# A minibinder at the edge of a HIT domain

A phenylalanine sits on a loop just beyond a β-strand in the target, a HIT domain-containing protein from an unclassified Deinococcus. A 63-residue minibinder was modelled against this site and then altered. All structures were computed rather than measured, so every effect on binding is a prediction.

Target sequence: MTVRGCVICEKLAVLGTLPASENVWGTEHWAVVHAFDTALEGWLVLLSRTHALSYADLSDDAVQELGLVQKRLTDALRMVVGAQKTYAVTFAEHGDYPHLHVHVIPRMPDQAPEFKGPNIFKLLGVPADQAVSQERRNELAQQLNNHLNPKEQQ

Starting binder: MTNEEMAEYFSELGFPFVAVKNKKTGRYAMAQVSEPDEDGDDYTPEEMKKDSEEFLEENDDVY

Predicted complex (target, then binder):
Amino acid sequence: MTVRGCVICEKLAVLGTLPASENVWGTEHWAVVHAFDTALEGWLVLLSRTHALSYADLSDDAVQELGLVQKRLTDALRMVVGAQKTYAVTFAEHGDYPHLHVHVIPRMPDQAPEFKGPNIFKLLGVPADQAVSQERRNELAQQLNNHLNPKEQQ
Amino acid sequence: MTNEEMAEYFSELGFPFVAVKNKKTGRYAMAQVSEPDEDGDDYTPEEMKKDSEEFLEENDDVY
Repeated sequence: MTVRGCVICEKLAVLGTLPASENVWGTEHWAVVHAFDTALEGWLVLLSRTHALSYADLSDDAVQELGLVQKRLTDALRMVVGAQKTYAVTFAEHGDYPHLHVHVIPRMPDQAPEFKGPNIFKLLGVPADQAVSQERRNELAQQLNNHLNPKEQQ
Repeated sequence: MTNEEMAEYFSELGFPFVAVKNKKTGRYAMAQVSEPDEDGDDYTPEEMKKDSEEFLEENDDVY
């Protein structure tokens, strides 16, 4: 199900035309992108490919796939950016973004205490000059994709 | 899939399922932290739940 006027549905419809940072990885039920407005390298967002508003709207297959995707991304973040743990968060309280999306966020070994737990969200929505650059996000996306798809030709 | 079934499934994958109630909206958010394989990391799913409940009380426009 897609919904006209939903920012995430509209993004999903054009993913193939967007930079590498928007195409980290794709599974049947989930599209994986790097957040564009974060100061934290490796901040990933999982977009439900259907317009789900809660976990209750997901098919069993989509829920099972989410768990596997989270596990795979946890390993990829550990290997690519050196994450010690991974947060997986769905707050979704912004009225303009009701489409279900899951943040998958690396917790770094040297992360400042002020960003612990949900306070990590202070590193999202930052001004462009504080955000991870487009070029760096594309590099990270390629590195993560190579880890997730080892059979891929260069 | 019920909430209980999801919680069991994610816990088996190392992501204890933590539902966090937003008291303003009555809706449930999810805030998971992966369980470490190594000693020395003390940030737990229970701490994540508590911190997230407090965070949602103080923040309305979280993506």

The binder's second strand paired with the target strand at A88 and T90. On one side, its first helix lay against the target helix bearing V63, G67 and Q70. On the other, its second helix covered the target's P118 and that phenylalanine, F91.

## 1. F15D, A31L and Y63K

Binder F15 rested on target Q70, T86 and A88, A31 grazed the target strand, and terminal Y63 met target H94, Y97 and H103. With the three changes in place, the target was predicted to be engaged worse than by the starting design, which was retained.

L31 reached target V89 and F91, and K63 formed a salt bridge with target D37, but D15 had no lasting partner. Trading a packed ring for a carboxylate may have outweighed the gains, although no change was tested alone.

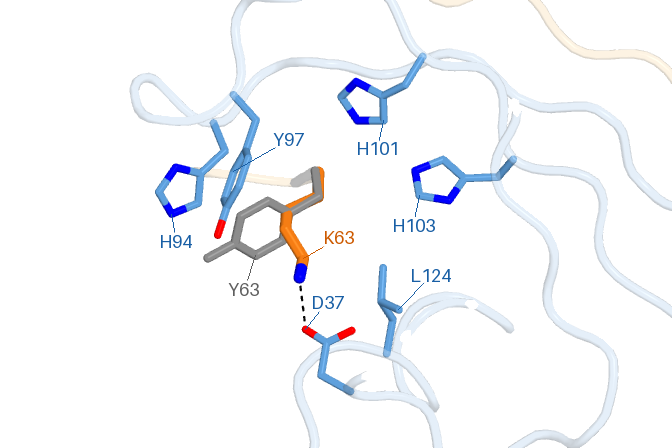
Y63K near target D37, H94 and Y97, with the old side chain gray, the new one orange and target residues blue. Dashes in these pictures mark polar contacts in a single prediction; only those that persist from model to model count as bonds in the text.

## 2. Q32G

Q32, on the binder's second strand, hydrogen-bonded to target Q70 and lay against A88, pairing with its backbone. Compared with the starting design, the binder carrying Q32G showed a gain in predicted affinity and became the best design so far.

Glycine preserved the backbone pairing, while binder F17 settled onto target Q70 and A88. Removing the glutamine side chain probably made room for this ring, whose packing may have been worth more than the lost hydrogen bonds.

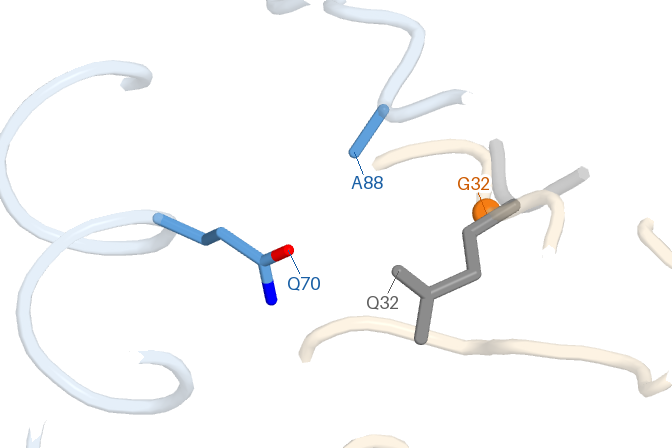
Q32G beside target Q70 and A88.

## 3. V18F, K23P and Y63H

Binder V18, on the first strand, and K23, in a loop, had no steady target contacts, while Y63 met target A92, H94 and Y97. When these changes were made, computed binding went up, and all three were carried forward.

F18 and P23 stayed off the interface, H63 made a backbone hydrogen bond to target H103, and binder F17 shifted from target Q70 to Y55. Proline can stiffen a loop, but the credit could not be assigned to any one change.

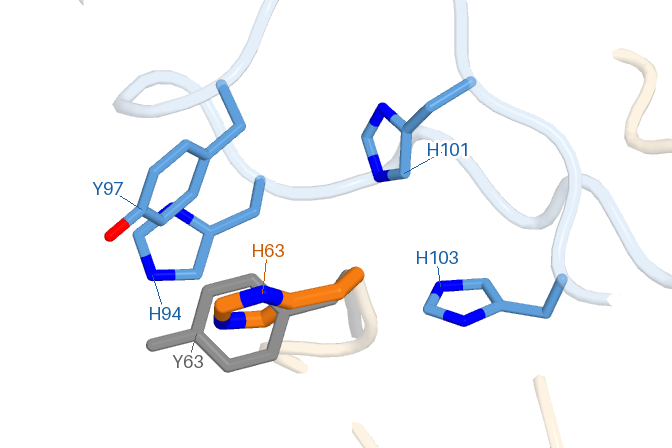
Y63H among target H94, Y97, H101 and H103.

## 4. S52T

S52, in the binder's second helix, leaned on target F91. With S52T in place, the modelled target was engaged about as well as by the best design so far, and serine stayed. Threonine only brushed target F91 and P118, so its extra methyl group apparently added no useful packing.

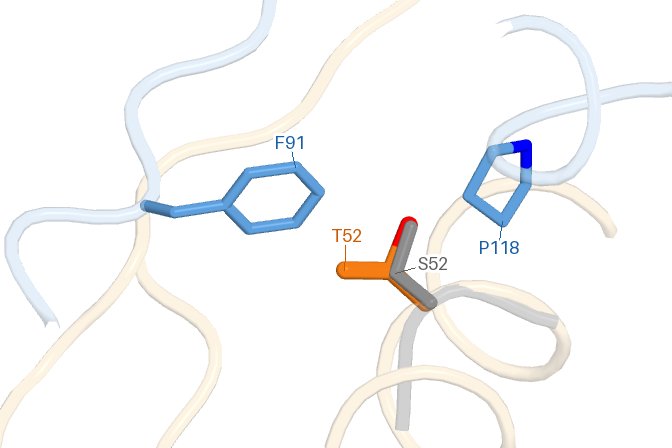
S52T next to target F91 and P118.

## 5. S11A

S11, in the binder's first helix, had no lasting contact with the target. Relative to the best design so far, the binder carrying S11A gained predicted affinity, and the change was kept.

Alanine made no steady contact either, so the interface offered no explanation. It favors helices more than serine does and may have steadied the binder's fold.

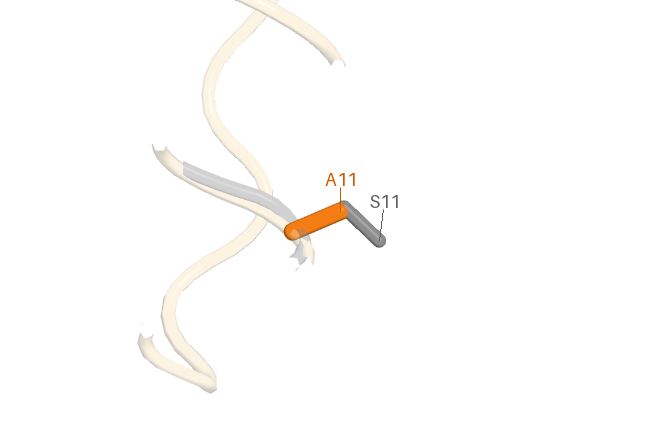
S11A, with no target residue close enough to be drawn.

## 6. E4D

E4 also sat in the binder's first helix without a regular target partner. When it was shortened to aspartate, computed binding stayed about level, and the change was dropped. D4 remained off the interface, and a new salt bridge from binder D41 to target K85 brought no evident benefit.

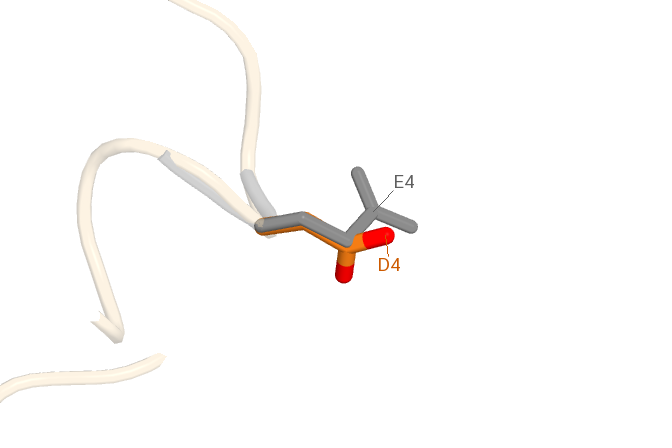
E4D, with no target residue near enough to show.

## 7. Y28I, M30F and S52T

On the binder's second strand, Y28 grazed target E93, while M30 lay on target Y55 and paired with T90. Binder S52 touched target F91. With these changes in place, predicted engagement roughly matched the best design so far, which stood.

I28 gained a backbone bond to target A92, and F30 added packing on T90, but T52 lost its contact with target F91. Small gains and losses may have cancelled.

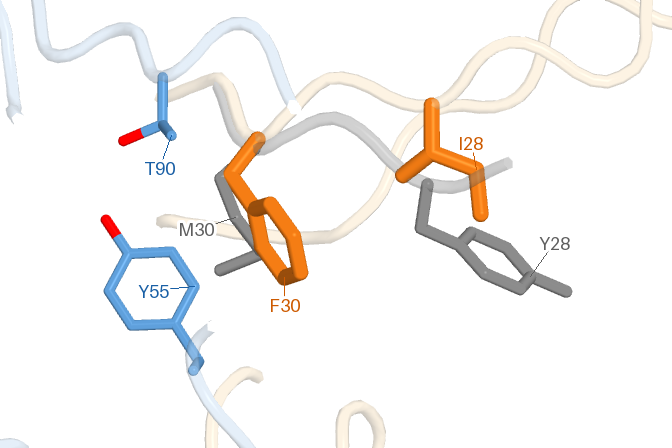
M30F and Y28I with target Y55 and T90.

## 8. Y28I, M30F and E35M

The same strand changes were joined by one at binder E35, a loop residue that skimmed target K85. Compared with the best design so far, this binder showed essentially no change in predicted affinity and was set aside.

I28 lay against target E93, F30 kept methionine's contacts, and M35 only brushed target K71 and K85. The new hydrophobic loop residue seemingly found little to bury itself against.

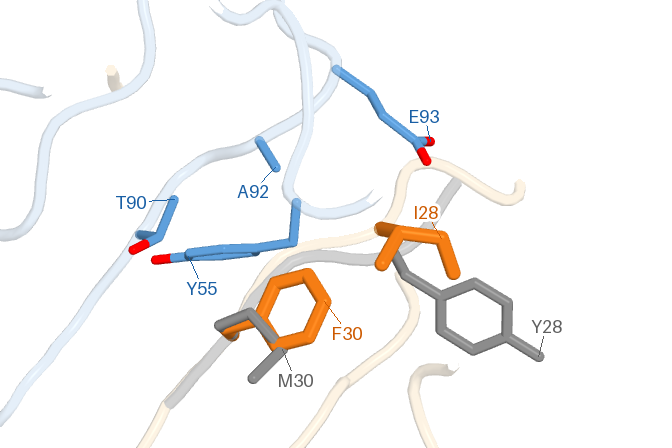
M30F and Y28I alongside target Y55, T90, A92 and E93.

## 9. G40E

G40 lay in a binder loop with no persistent target contact. When it became glutamate, computed binding went down, so glycine remained.

E40 scarcely reached target Q84, and binder F10 lost its packing on target Q70. The loop may have needed glycine's flexibility, or tolerated another negative charge poorly among its aspartates.

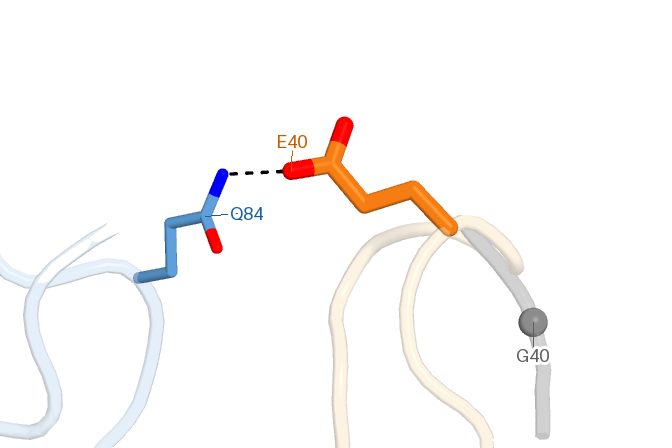
G40E near target Q84, with the old binder laid onto the new pose.

## 10. Y28I

Binder Y28, in marginal contact with target E93, was now replaced alone. With Y28I in place, the target was predicted to be engaged worse than by the best design so far, and tyrosine was kept.

I28 had no steady partner, and binder M1 and F10 lost contact with target Q64 and Q70, respectively. Designs 7 and 8 had tolerated this change, so its cost appeared to depend on the accompanying changes.

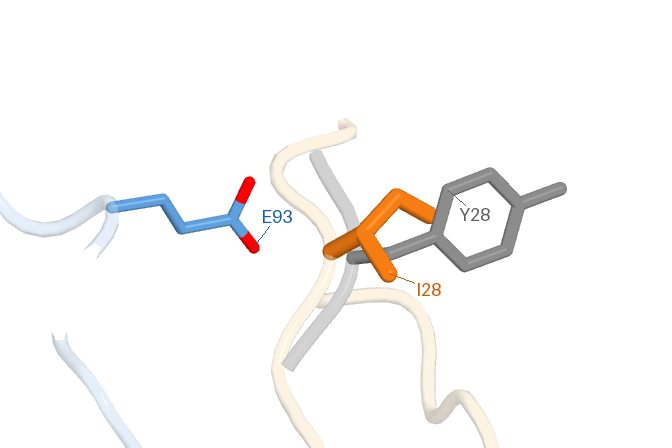
Y28I near target E93.

## 11. F55Q

F55, in the binder's second helix, spanned target F91 and P118. Against the best design so far, the binder carrying F55Q showed a large loss of predicted affinity and was discarded.

Glutamine only grazed target P118, and neither it nor binder S52 packed against F91. A flexible polar amide probably could not replace the broad nonpolar face that had joined the two target rings.

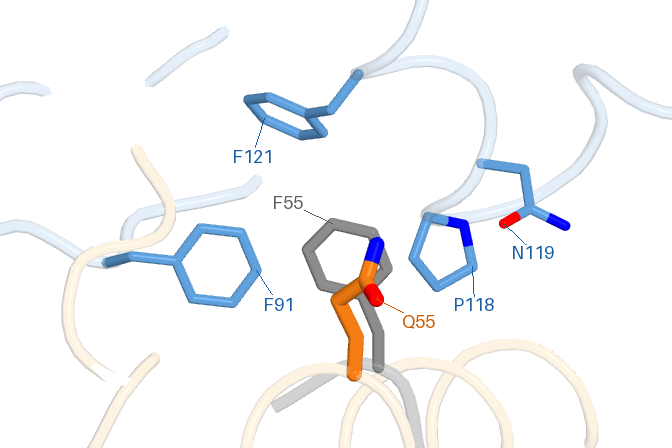
F55Q with target F91, P118, N119 and F121.

## 12. F15L, A29S and F55M

Binder F15 covered target Q70, T86 and A88, while binder A29 and F55 both met target F91. When all three were replaced, computed binding fell sharply, and none of the changes was kept.

L15 left the target strand for G67, Q70 and K71. S29 kept target F91 and hydrogen-bonded to the A92 backbone, while M55 held only P118. Losing the F91 contact echoed design 11, although the other changes may have shared the cost.

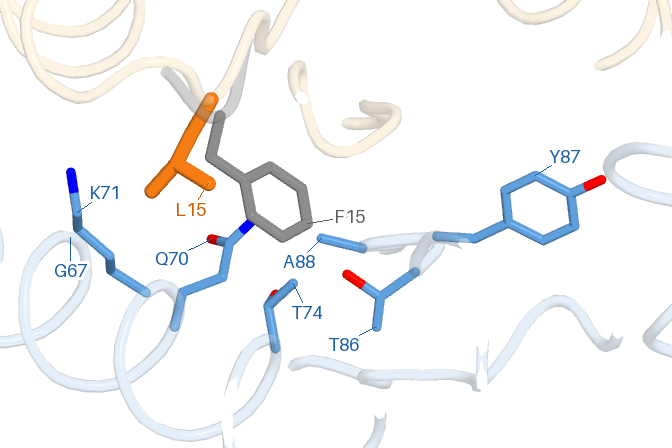
F15L amid target G67, Q70, K71, T86 and A88.

## 13. M30F

Binder M30 rested on target Y55 and paired with the T90 backbone. With M30F alone in place, the modelled target was engaged about as well as before, and methionine stayed. Phenylalanine reproduced both contacts, suggesting that either large nonpolar side chain could serve here.

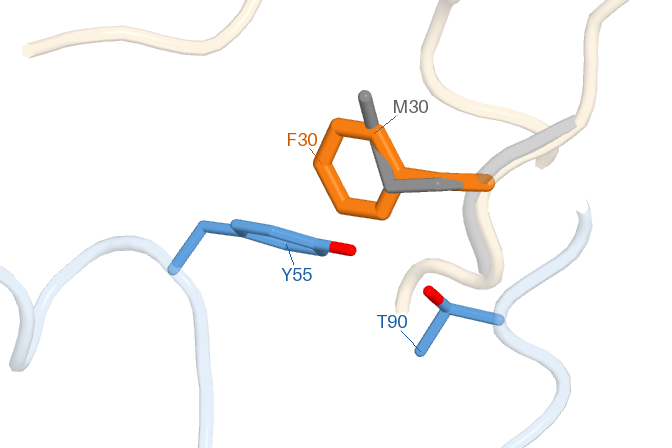
M30F beside target Y55 and T90.

## 14. A29Y

A29, on the binder's second strand, sat against target F91. Compared with the best design so far, the binder carrying A29Y suffered a large loss of predicted affinity, and alanine was retained.

Tyrosine still touched target F91, but binder S52 no longer did, and binder H63 lost its backbone bond to target H101. The bulky ring probably crowded an already occupied space.

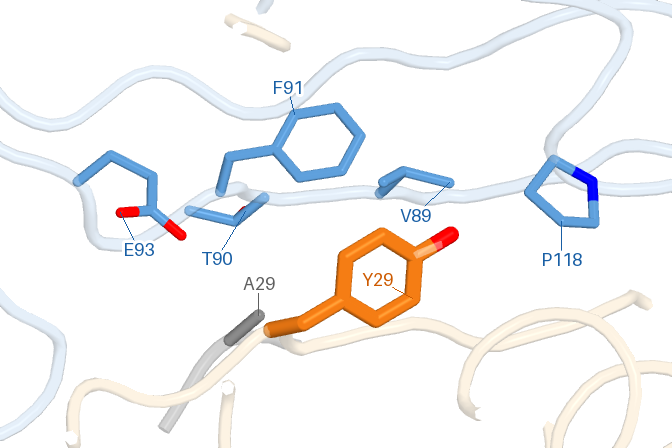
A29Y with target V89, F91, E93 and P118.

## 15. D51I

D51, in the binder's second helix, lay against target P118. When it became isoleucine, computed binding dropped steeply, and the change was rejected.

I51 still met target P118, so local contacts did not explain the loss. Farther away, binder F10, L13 and F17 lost contacts with target Q70, K71 and A88, respectively, while others formed, hinting at a shifted pose.

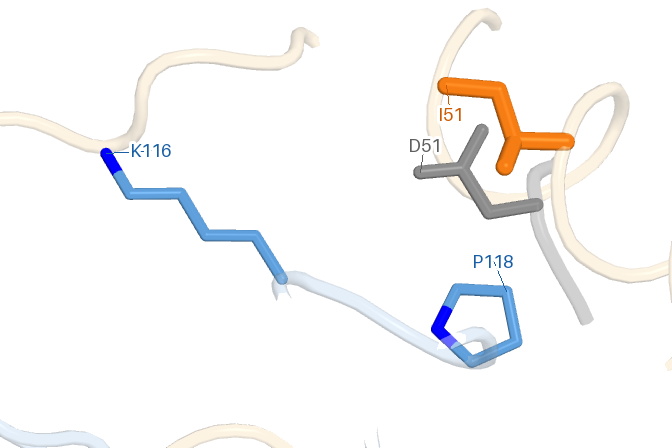
D51I near target K116 and P118.

## 16. F10Y, E35D and F55I

F10, in the binder's first helix, nestled among target V63, L66, G67 and Q70. Binder E35 skimmed target K85, and binder F55 bridged target F91 and P118. With these changes in place, predicted engagement was far worse than for the best design so far, which was retained.

Y10 hydrogen-bonded to the target V63 backbone but packed only against G67. D35 had no steady partner, and I55 lost target F91. Poorer packing by both binder helices was a plausible cause, though the changes were not separated.

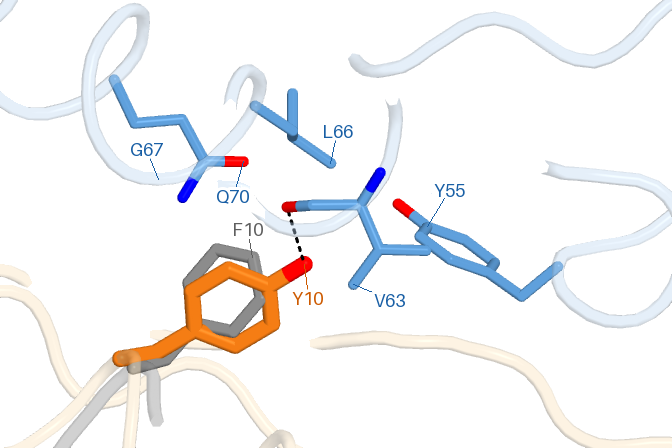
F10Y against target V63, L66, G67 and Q70.

## 17. G14E, T25K and M48Y

Binder loop residues G14 and T25 lightly touched target K71 and E93, respectively, and M48, in the second helix, lay on target Y87. Relative to the best design so far, this binder showed a large loss of predicted affinity and was not kept.

E14 and K25 made only glancing contacts. Y48 spread over target Y87, G117 and P118, but binder F10 lost target V63 and Q70. The larger ring may have displaced the binder, or replacing glycine may have strained the turn after its first helix.

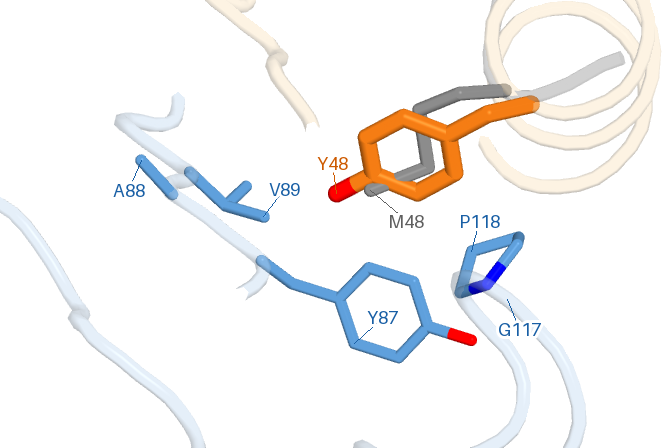
M48Y with target Y87, G117 and P118.

## What the target asked of a binder

Design 5 was the best overall. It carried S11A, V18F, K23P, Q32G and Y63H, and was predicted to bind far better than the starting design.

Final binder: MTNEEMAEYFAELGFPFFAVKNPKTGRYAMAGVSEPDEDGDDYTPEEMKKDSEEFLEENDDVH

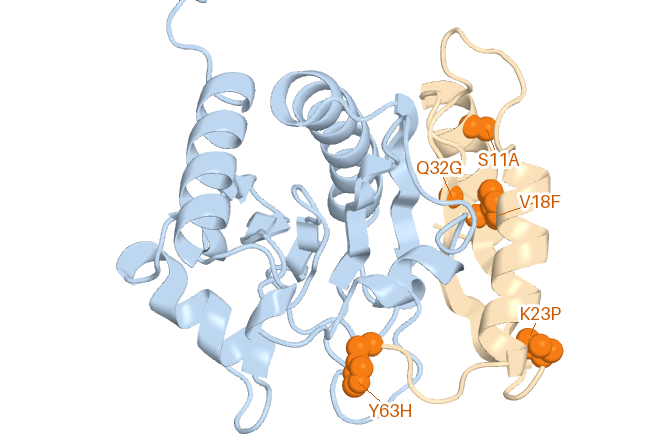
The final complex, with the target pale blue, the binder pale orange and side chains that differ from the start as orange spheres.

The predictions favored a binder strand paired through residues 30, 32 and 34 with target T90, A88 and T86. Glycine suited position 32, apparently by admitting binder F17, and position 30 accepted methionine or phenylalanine. Around target F91 and P118, they favored a small alanine at binder position 29, phenylalanine at 55 and aspartate over isoleucine at 51. Binder F10 and F15 held the other flank, though they were replaced only in combination with other changes. Away from the interface, alanine was preferred at 11 and glycine at 40.

The modelled losses argued against bulk at binder position 29, against removing the ring at 55, and against adding local contacts at the expense of existing aromatic packing.